The target is CpcD from Cyanophyceae: MISSFQATDAKSEVIHPLEHPAPEIQPHQETVRITVTSSPEGVKAVIHDLHSRRFAEANDWCPPVPTGKVGEVMTVLMKRVWID

The starting antibody Fv, with heavy (H:) and light (L:) chains each numbered sequentially, is: VH: EVKLHQSGAELVNPGASVKISCKAPGYLSLSPFFEWVKQRPGHGLEWIGEIRADKGTTNYNEKFKDKATFTADTSSNTAYMQLSSLTSDDSAVYYCAKGAFEYWGQGTTVTVSS VL: DIELTQSPSSMYASLGERVTITCKASQDIDNELNWFQQKPGKSPKTLIYHADTLADGVPSRFSGSGSGQDYSLIISSLEFEDMGIYYCLQLDDYPFTFGGGTKLELK

The predicted pose of the binder on its target:
């Protein structure tokens, strides 16, 4: 009889259903890594344009570093964004 | 089309304080800046200042630095402006804006009674 | 503070007319200029940002131009719904400042 498997409440898994990872999107924040790789002039142009759009301040970016390719540098911005 | 939602109208006594909220949908803009603007009849638009919600840093118009205080709650994507020591000159419509003033709230009317 | 001088302060124009409103800054503002429309009882609506970029949902009859200290908002063919007050704003340097406004009325 299945009642013998009604393992005591202590033996039956008293498992609350885990809060599922939301199958529907819930608002939350994530950290996004944004890189810009170009000539030094190209990197400066992008940073300036994003500053003028109130996306980020120039000082939010790390100092540009060489990639190892001639004439090429890269920089990084870590930004918190809302994901809906 | 109003994209930011501000708290409702306020009728307050002189010397009191009021706190206005401004909530933005998270998807609306990737900019961290919330802007505050004052409009009195016949006086046009005045920039009060801004808060960068991700860092909590602020920039105030010197004219308003002893009048307005900005805070933000990043978990709710909501900015707040508190106006203190209210006088009749503070009676106005107050707007919030997001980013490079791309999106505006509906405005909050503050009326300072006598 | 950067002063913005809008011209004219008010004007009348006919339907279908080309309208130009100007905004002169007291210094070079590097195209950091927005244009707004405000109708009675309503919040401002962004028309143009970064001097010449049309905001989403704004009719193509609106355009912006200029550089340095001199900027213009252009309505290529005036429509009835374009009546209202137009403001420029500079966001090149703190404190951000608005122009005095231009009231546009139907002739």
């Amino acid at each position: 009889m299945i009642s013998s498997f009604q393992a005591t409440d202590a033996k039956s898994e008293v498992i609350h259903p885990l809060e599922h990872p939301a199958p529907e999107i819930q608002p939350h924040q994530e950290t996004v890594r944004i890189t810009v790789t170009s000539s030094p002039e190209g990197v400066k142009a992008v940073i300036h344009d994003l500053h003028s759009r109130r996306f980020a301040e120039a000082n939010d970016w790390c100092p540009p570093v060489p990639t190892g390719k001639v004439g090429e540098v890269m920089t990084v911005l870590m930004k918190r964004v809302w994901i809906d | 089309e109003v994209k930011l939602h501000q708290s409702g109208a306020e009728l307050v006594n002189p010397g009191a304080s009021v706190k206005i909220s401004c909530k933005a949908p998270g998807y609306l803009s990737l900019s961290p800046f919330f802007e505050w603007v004052k409009q009195r009849p016949g006086h046009g638009l005045e920039w009060i200042g801004e808060i960068r919600a991700d860092k909590g840093t602020t920039n105030y118009n010197e004219k308003f630095k002893d009048k307005a205080t900005f805070t933000a709650d990043t978990s709710s994507n909501t900015a707040y402006m508190q106006l203190s020591s209210l006088t009749s000159d503070d009676s106005a419509v107050y707007y919030c804006a997001k980013g490079a003033f791309e999106y505006w709230g509906q405005g909050t009317t503050v009326t300072v009674s006598s | 503070d950067i002063e913005l001088t809008q011209s004219p302060s008010s004007m009348y124009a006919s339907l279908g007319e080309r309208v130009t409103i100007t905004c002169k800054a007291s210094q070079d503002i590097d195209n950091e200029l927005n244009w707004f429309q405000q109708k009675p009882g309503k919040s401002p609506k962004t028309l143009i940002y970064h001097a010449d970029t049309l905001a989403d949902g704004v009719p193509s009859r609106f355009s912006g131009s200029g550089s340095g200290q001199d900027y213009s908002l252009i309505i290529s063919s005036l429509e009835f719904e374009d009546m209202g007050i137009y403001y420029c704003l500079q966001l090149d340097d703190y404190p951000f400042t608005f122009g005095g406004g231009t009231k546009l009325e139907l002739k």

All structures and outcomes here are computed rather than measured, with each sequence change judged by how a predicted interface scores.

## Candidate 1

H:R52H/H:A100D replaces H:Arg52, which forms salt bridges with Glu57 and Asp60 (unprefixed residues are the target's), and H:Ala100, which rests against Arg54. The candidate ranks far lower than the starting design, which remains the template, meaning the best so far. No reliable pose emerges. Histidine is shorter than arginine and mostly neutral, so lost salt bridges are plausible, although the aspartate may share the blame.

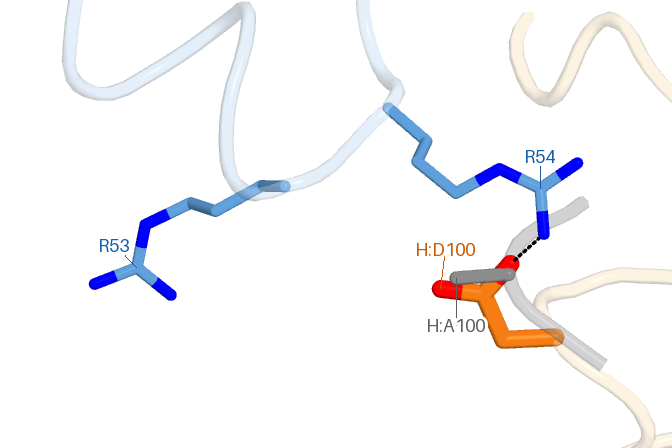
H:A100D near Arg53 and Arg54, with the old side chain gray, the new one orange and target residues blue. In every panel, a dashed line is a polar contact in that particular model; only those that persist from model to model count as bonds in the text.

## Candidate 2

In H:F33Y/H:F101S, the original H:Phe33 packs against Arg54 and Glu57, while H:Phe101 has no consistent target contact. Predicted affinity falls. H:Tyr33 stays against Arg54 and hydrogen-bonds to Glu57, and the H:Gly26 backbone gains a hydrogen bond to Asp84. These contacts do not explain the decline; perhaps serine removes internal support for CDR-H3.

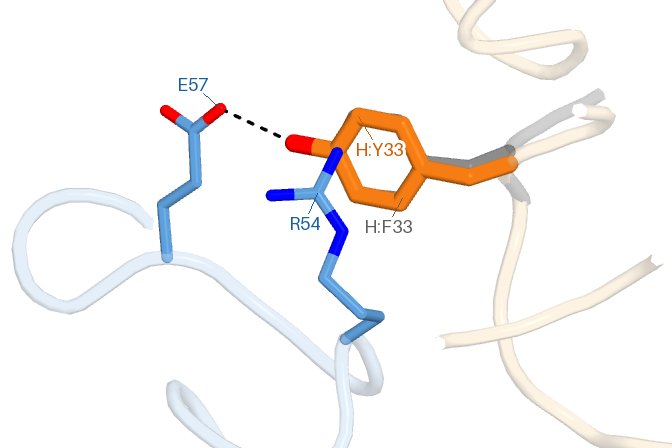
H:F33Y beside Arg54 and Glu57.

## Candidate 3

Next comes H:L30M/H:A100I/L:T53E. H:Leu30 lies against Phe55 and Val81 and hydrogen-bonds to Lys79 through its backbone. H:Ala100 touches Arg54, and L:Thr53 makes no lasting contact.

The combination is superior by the score and becomes the template. H:Met30 preserves the leucine's contacts, H:Ile100 packs against both Arg53 and Arg54, and L:Glu53 forms a salt bridge with Arg53. L:His50 also gains a hydrogen bond to the Ser52 backbone. Engaging Arg53 probably helps, since arginine offers both a hydrocarbon stem to cover and a charged tip to pair, but no replacement can be credited alone.

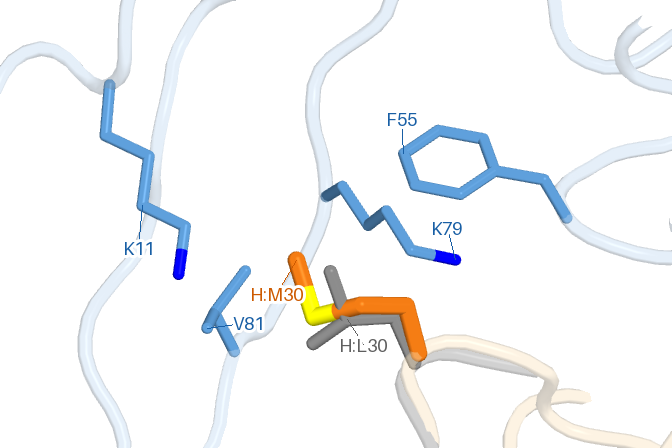
H:L30M among Lys11, Phe55, Lys79 and Val81.

## Candidate 4

H:G99Y/L:Y94D alters two residues that only graze Arg54. It is expected to reduce affinity sharply. H:Tyr99 merely brushes Arg53 and Phe55, and L:Asp94 finds no stable partner. H:Met30 gains packing on Lys79, but H:Ser31 and L:Phe96 stop packing on Arg54, and L:His50 loses its bond to Ser52. A ring in place of glycine may crowd the site around Arg54.

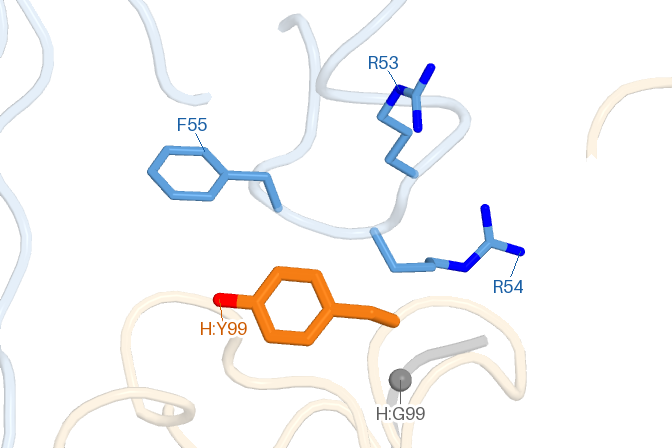
H:G99Y near Arg53, Arg54 and Phe55.

## Candidate 5

H:E35D/L:L91M shortens H:Glu35, a salt-bridge partner of Arg54, and replaces L:Leu91, which has no regular target contact. Predicted affinity rises, and both replacements enter the template. H:Asp35 keeps the salt bridge, while H:Met30's light-chain counterpart in chemistry, the new L:Met91, packs against Arg54. A shorter acid and a flexible hydrophobic neighbor may together fit the arginine more comfortably.

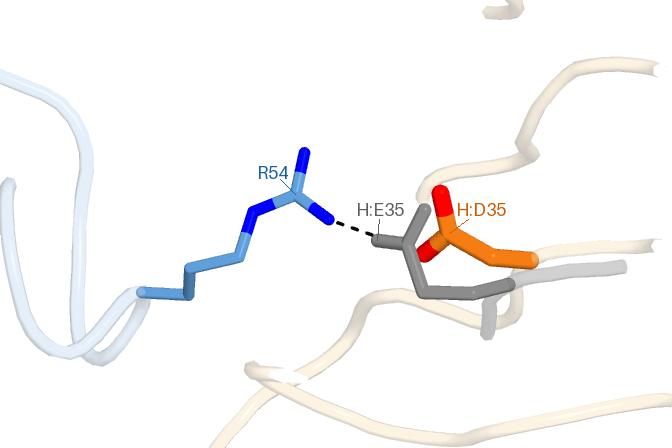
H:E35D beside Arg54.

## Candidate 6

H:D35Y/H:E50F/L:E32L replaces both acids that pair with Arg54, along with L:Glu32, now only lightly touching Ser52. This candidate is far inferior by the score, and its pose is too uncertain to assign contacts. Two large neutral rings would plausibly crowd Arg54 while leaving its charge uncompensated.

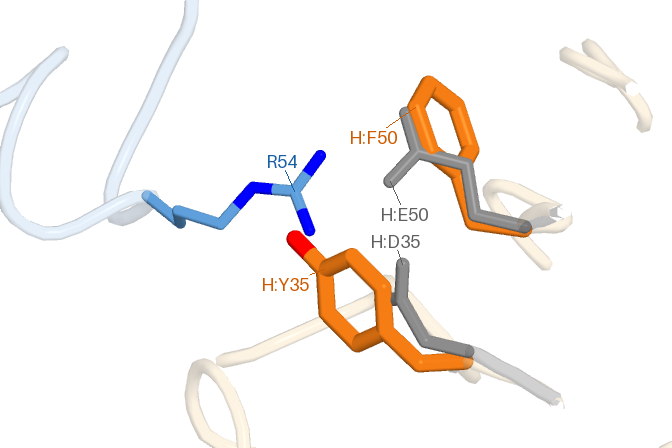
H:D35Y/H:E50F around Arg54, with the variant superimposed on the earlier design's pose.

## Candidate 7

H:Y27F/L:F96Y removes a hydroxyl from H:Tyr27, which lies against Asp84, and adds one to L:Phe96, which lies against Arg54. The ranking is essentially unchanged, and the template stays. Both rings keep their partners, although H:Asn77 loses its packing on Trp82 and L:Tyr94 loses a hydrogen bond it makes to Arg54 in the template. Neither hydroxyl seems decisive, unless their effects cancel.

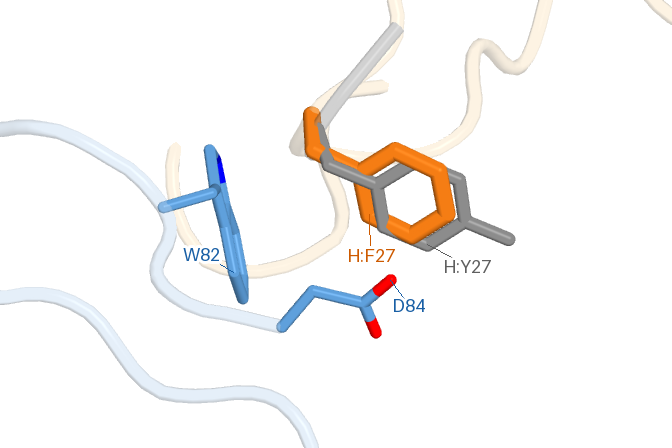
H:Y27F near Trp82 and Asp84.

## Candidate 8

H:M30I/H:F33Y/H:E50Q changes H:Met30 on Phe55, Val81 and Lys79, H:Phe33 on Arg54 and Glu57, and H:Glu50, which is salt-bridged to Arg54. Predicted affinity falls steeply.

H:Ile30 retains the methionine's contacts and H:Tyr33 again hydrogen-bonds to Glu57, but H:Gln50 hardly reaches Arg54. That arginine also loses H:Ser31 packing and the L:Tyr94 bond, while new hydrogen bonds link H:Ser29 to Trp82 and H:Thr74 to Gln29. A disturbed fit around Arg54 is a possible cause. H:F33Y has now appeared in two lower-ranking candidates, though never alone.

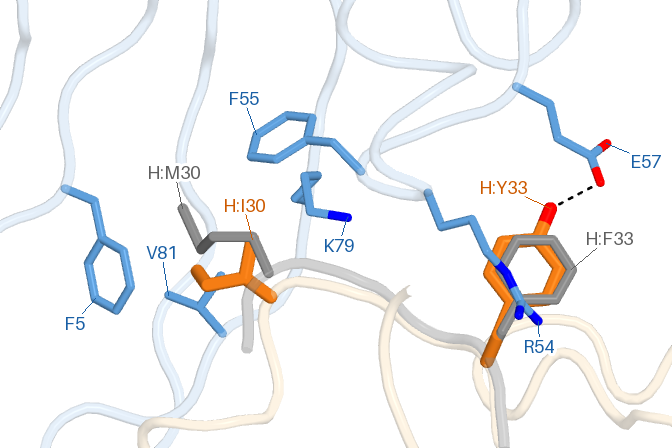
H:M30I/H:F33Y near Arg54, Phe55, Glu57, Lys79 and Val81, with the old binder superimposed on the new pose.

## Candidate 9

H:E50S/H:A53T replaces the same salt-bridging H:Glu50, together with H:Ala53, which has no steady contact. It ranks higher and becomes the template. H:Ser50 only skims Arg54, H:Thr53 makes no steady contact either, and H:Tyr27 no longer packs on Asp84.

The contacts offer no clear explanation, but they show that this salt bridge is dispensable here. With H:Asp35 still pairing with Arg54, a small residue may leave room that glutamate, glutamine and phenylalanine do not. Alternatively, the threonine may steady CDR-H2.

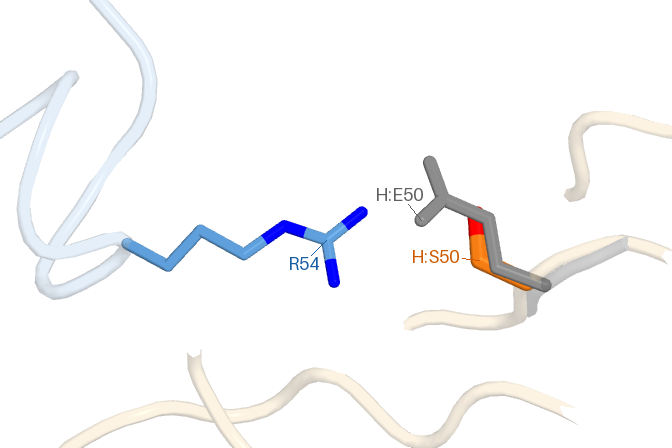
H:E50S beside Arg54.

## Candidate 10

In the template, the H:Gly99 backbone hydrogen-bonds to Arg54, and H:Ile100 covers Arg53 and Arg54. H:G99Q/H:I100N makes both positions amides and is expected to reduce affinity greatly. H:Gln99 keeps the backbone bond, but H:Asn100 packs only on Arg54, and the L:Tyr94 bond disappears. Poorer coverage of Arg53 and added bulk at H:99 could both contribute.

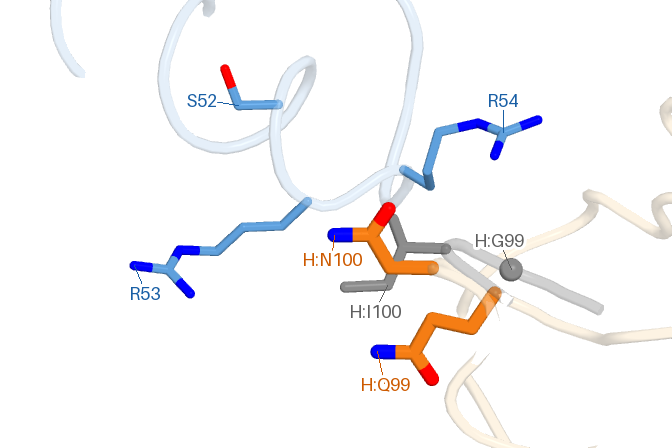
H:G99Q/H:I100N near Ser52, Arg53 and Arg54.

## Candidate 11

H:K55Y/H:G99Y/H:I100L revisits those two CDR-H3 contacts with the arginines and also replaces H:Lys55, a salt-bridge partner of Asp60. The result ranks far below the template.

H:Tyr55 scarcely touches Asp60, which now has the like-charged H:Asp54 nearby. H:Tyr99 lacks the backbone bond, H:Leu100 packs only on Arg53, and L:Tyr94 loses its bond to Arg54, though H:Ser29 gains one to Trp82. Charge pairing and shape probably both suffer. Each candidate with a side chain at H:99 fares badly, suggesting that space there is tight.

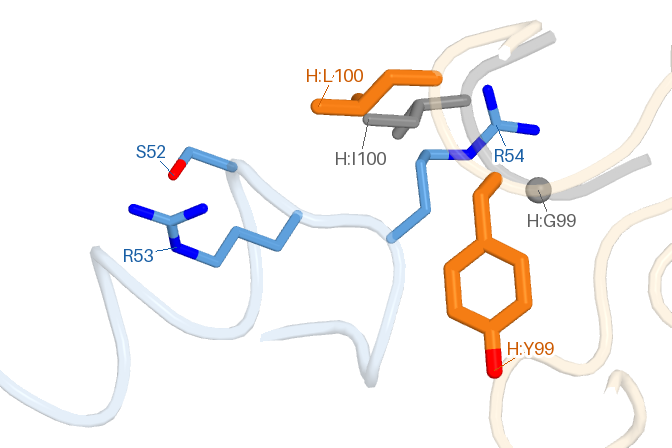
H:G99Y/H:I100L near Ser52, Arg53 and Arg54.

## Candidate 12

H:P32T/H:R52K/L:E32R involves H:Pro32, in glancing contact with Arg54, Phe55 and Lys79; H:Arg52, which packs on Glu57 and pairs with it and Asp60; and L:Glu32, at the edge of Ser52. Predicted affinity drops a long way.

H:Lys52 nevertheless keeps the arginine's contacts, and L:Arg32 hydrogen-bonds to His48 and Ser52, while H:Thr32 has no steady contact. This hardly accounts for so large a fall. Proline may be shaping CDR-H1, or lysine may bridge the acids less well than arginine's broad tip.

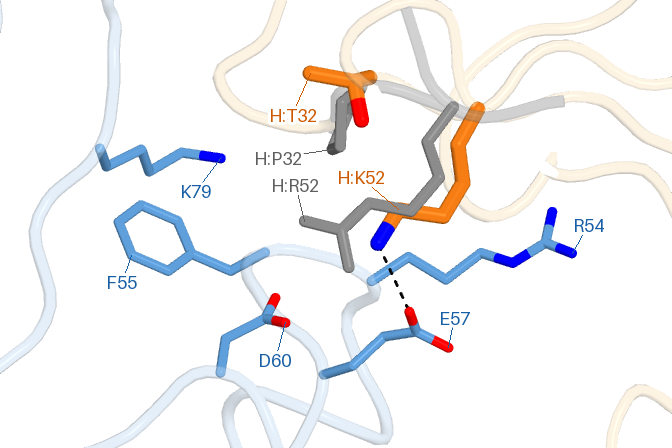
H:P32T/H:R52K near Arg54, Phe55, Glu57, Asp60 and Lys79.

## Candidate 13

H:G26H/H:S31T/L:D30V replaces H:Ser31, which packs on Arg54 and hydrogen-bonds to its backbone, plus H:Gly26 and L:Asp30, which brush Trp82 and His48 respectively. It is inferior by the score.

H:Thr31 retains the packing without the hydrogen bond, and L:Val30 loses touch with the target. H:His26 and H:Ser29 pack on Trp82 as H:Asn77 ceases to, and H:Met30 adds packing on Lys79. These peripheral gains may not compensate for the lost bond at Arg54.

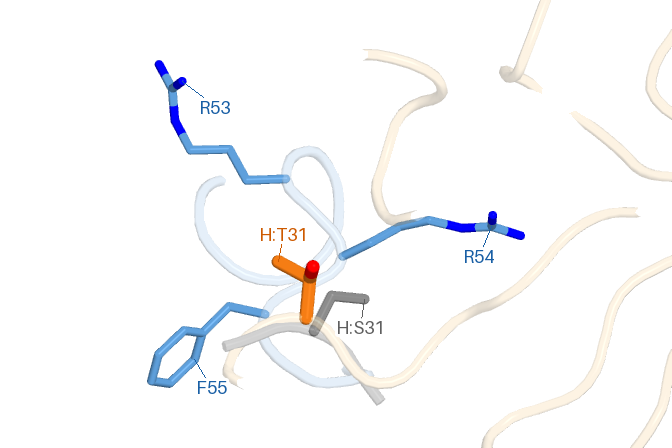
H:S31T near Arg53, Arg54 and Phe55.

## Candidate 14

H:R52Y/H:F101E removes the arginine bridging Glu57 and Asp60, and a phenylalanine that now just grazes Arg54. The candidate ranks much lower, and the pose shifts.

H:Tyr52 packs on Ala56, Glu57 and Asp60 and hydrogen-bonds to Asp60 and the Glu57 backbone, while H:Glu101 has no steady partner. H:Pro32 gains Phe55 and H:Phe33 gains Ala56, but H:Met30 leaves Phe55, the L:Tyr94 bond breaks, and H:Asp54 approaches Asp60. Neutral contacts seem a poor substitute for positive charge at this acidic patch.

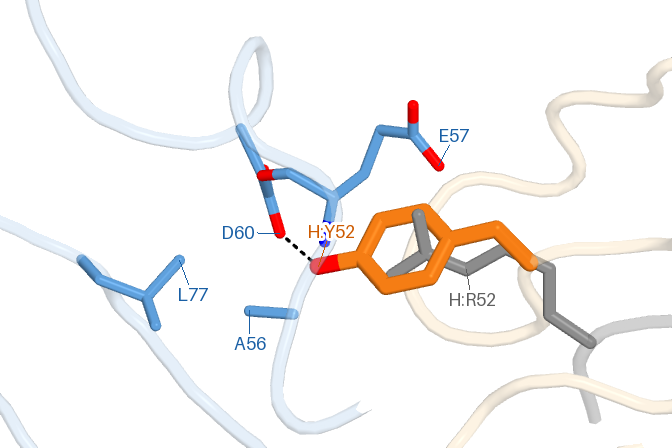
H:R52Y among Ala56, Glu57, Asp60 and Leu77.

## Candidate 15

H:S50P/L:F96L changes H:Ser50, at the fringe of Arg54, and L:Phe96, which packs against it. Predicted affinity holds about level, so the template is kept. Both new residues touch Arg54 only lightly. This fits the idea that H:50 suits a compact residue and suggests that the L:96 ring is not essential.

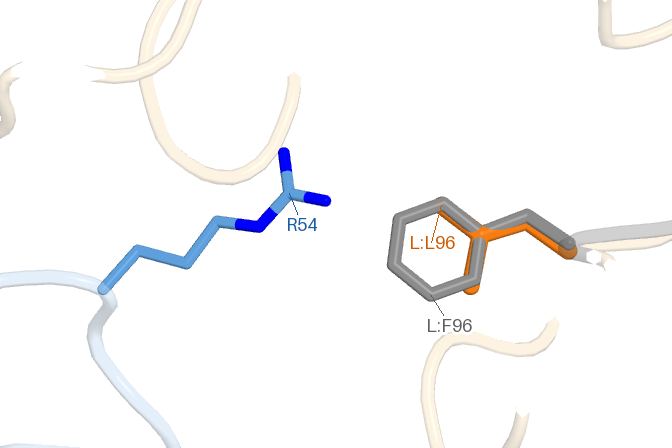
L:F96L beside Arg54.

## Candidate 16

H:R52G/H:F101L removes the side chain that pairs with Glu57 and Asp60, and again replaces the phenylalanine skimming Arg54. A large reduction in affinity is expected. H:Gly52 makes no steady contact, while H:Leu101 still skims Arg54. H:Lys55 now only packs on Asp60, and the L:Glu53 salt bridge and L:Tyr94 hydrogen bond also go. H:Arg52 may therefore help position the wider interface.

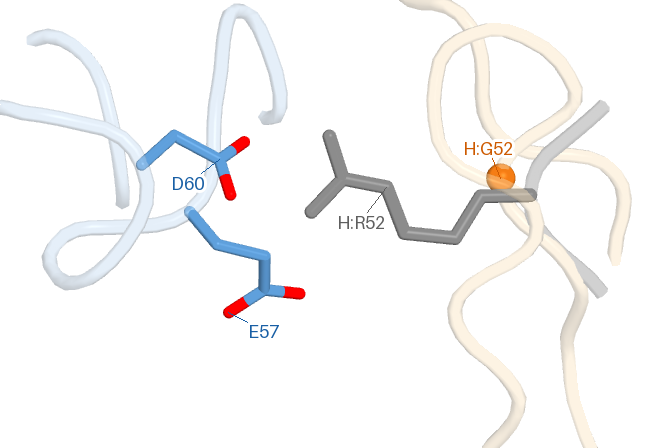
H:R52G near Glu57 and Asp60.

## The resulting design

Candidate 9 is the best overall, ranking far above the start with a confidently predicted interface. It carries H:L30M/H:E35D/H:E50S/H:A53T/H:A100I/L:L91M/L:T53E.

Its sequence is: VH: EVKLHQSGAELVNPGASVKISCKAPGYLSMSPFFDWVKQRPGHGLEWIGSIRTDKGTTNYNEKFKDKATFTADTSSNTAYMQLSSLTSDDSAVYYCAKGIFEYWGQGTTVTVSS VL: DIELTQSPSSMYASLGERVTITCKASQDIDNELNWFQQKPGKSPKTLIYHADELADGVPSRFSGSGSGQDYSLIISSLEFEDMGIYYCLQMDDYPFTFGGGTKLELK

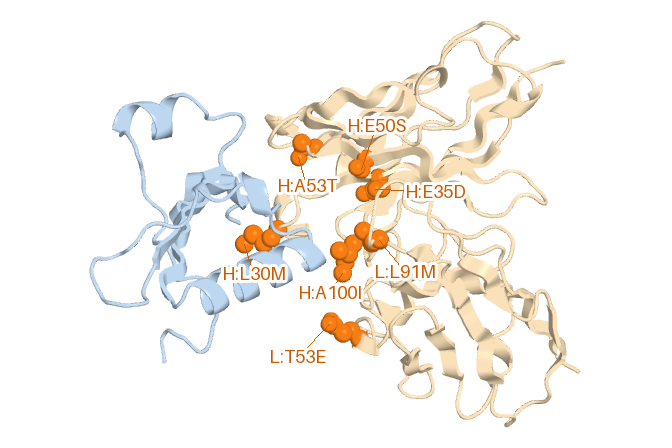
The whole final complex, with the target pale blue, the binder pale orange and side chains that differ from the start as orange spheres.

## What CpcD wants from a binder

The predictions favor a close-fitting pocket for Arg54. H:Asp35 supplies the countercharge; H:Ser31, L:Tyr94 and the H:Gly99 backbone supply hydrogen bonds; and H:Phe33, H:Ile100, L:Met91 and L:Phe96 line it. Glycine at H:99 and a small residue at H:50 are preferred, while L:96 appears more tolerant.

Beside the pocket, the higher-ranking designs cover Arg53 with H:Ile100 and L:His50 and pair it with an acid at L:53. Glu57 and Asp60 call for positive charge from H:Arg52 and H:Lys55, and even lysine at H:52 appears only in a much poorer candidate. Phe55 and Val81 suit a hydrophobic residue such as H:Met30, with H:Asn77 resting on Trp82 at the rim.

Because replacements came in groups, these preferences are inferences. The predictions argue against crowding Arg54, removing both of its acidic partners, replacing H:Arg52, or trading central hydrogen bonds and salt bridges for extra contacts at the edge.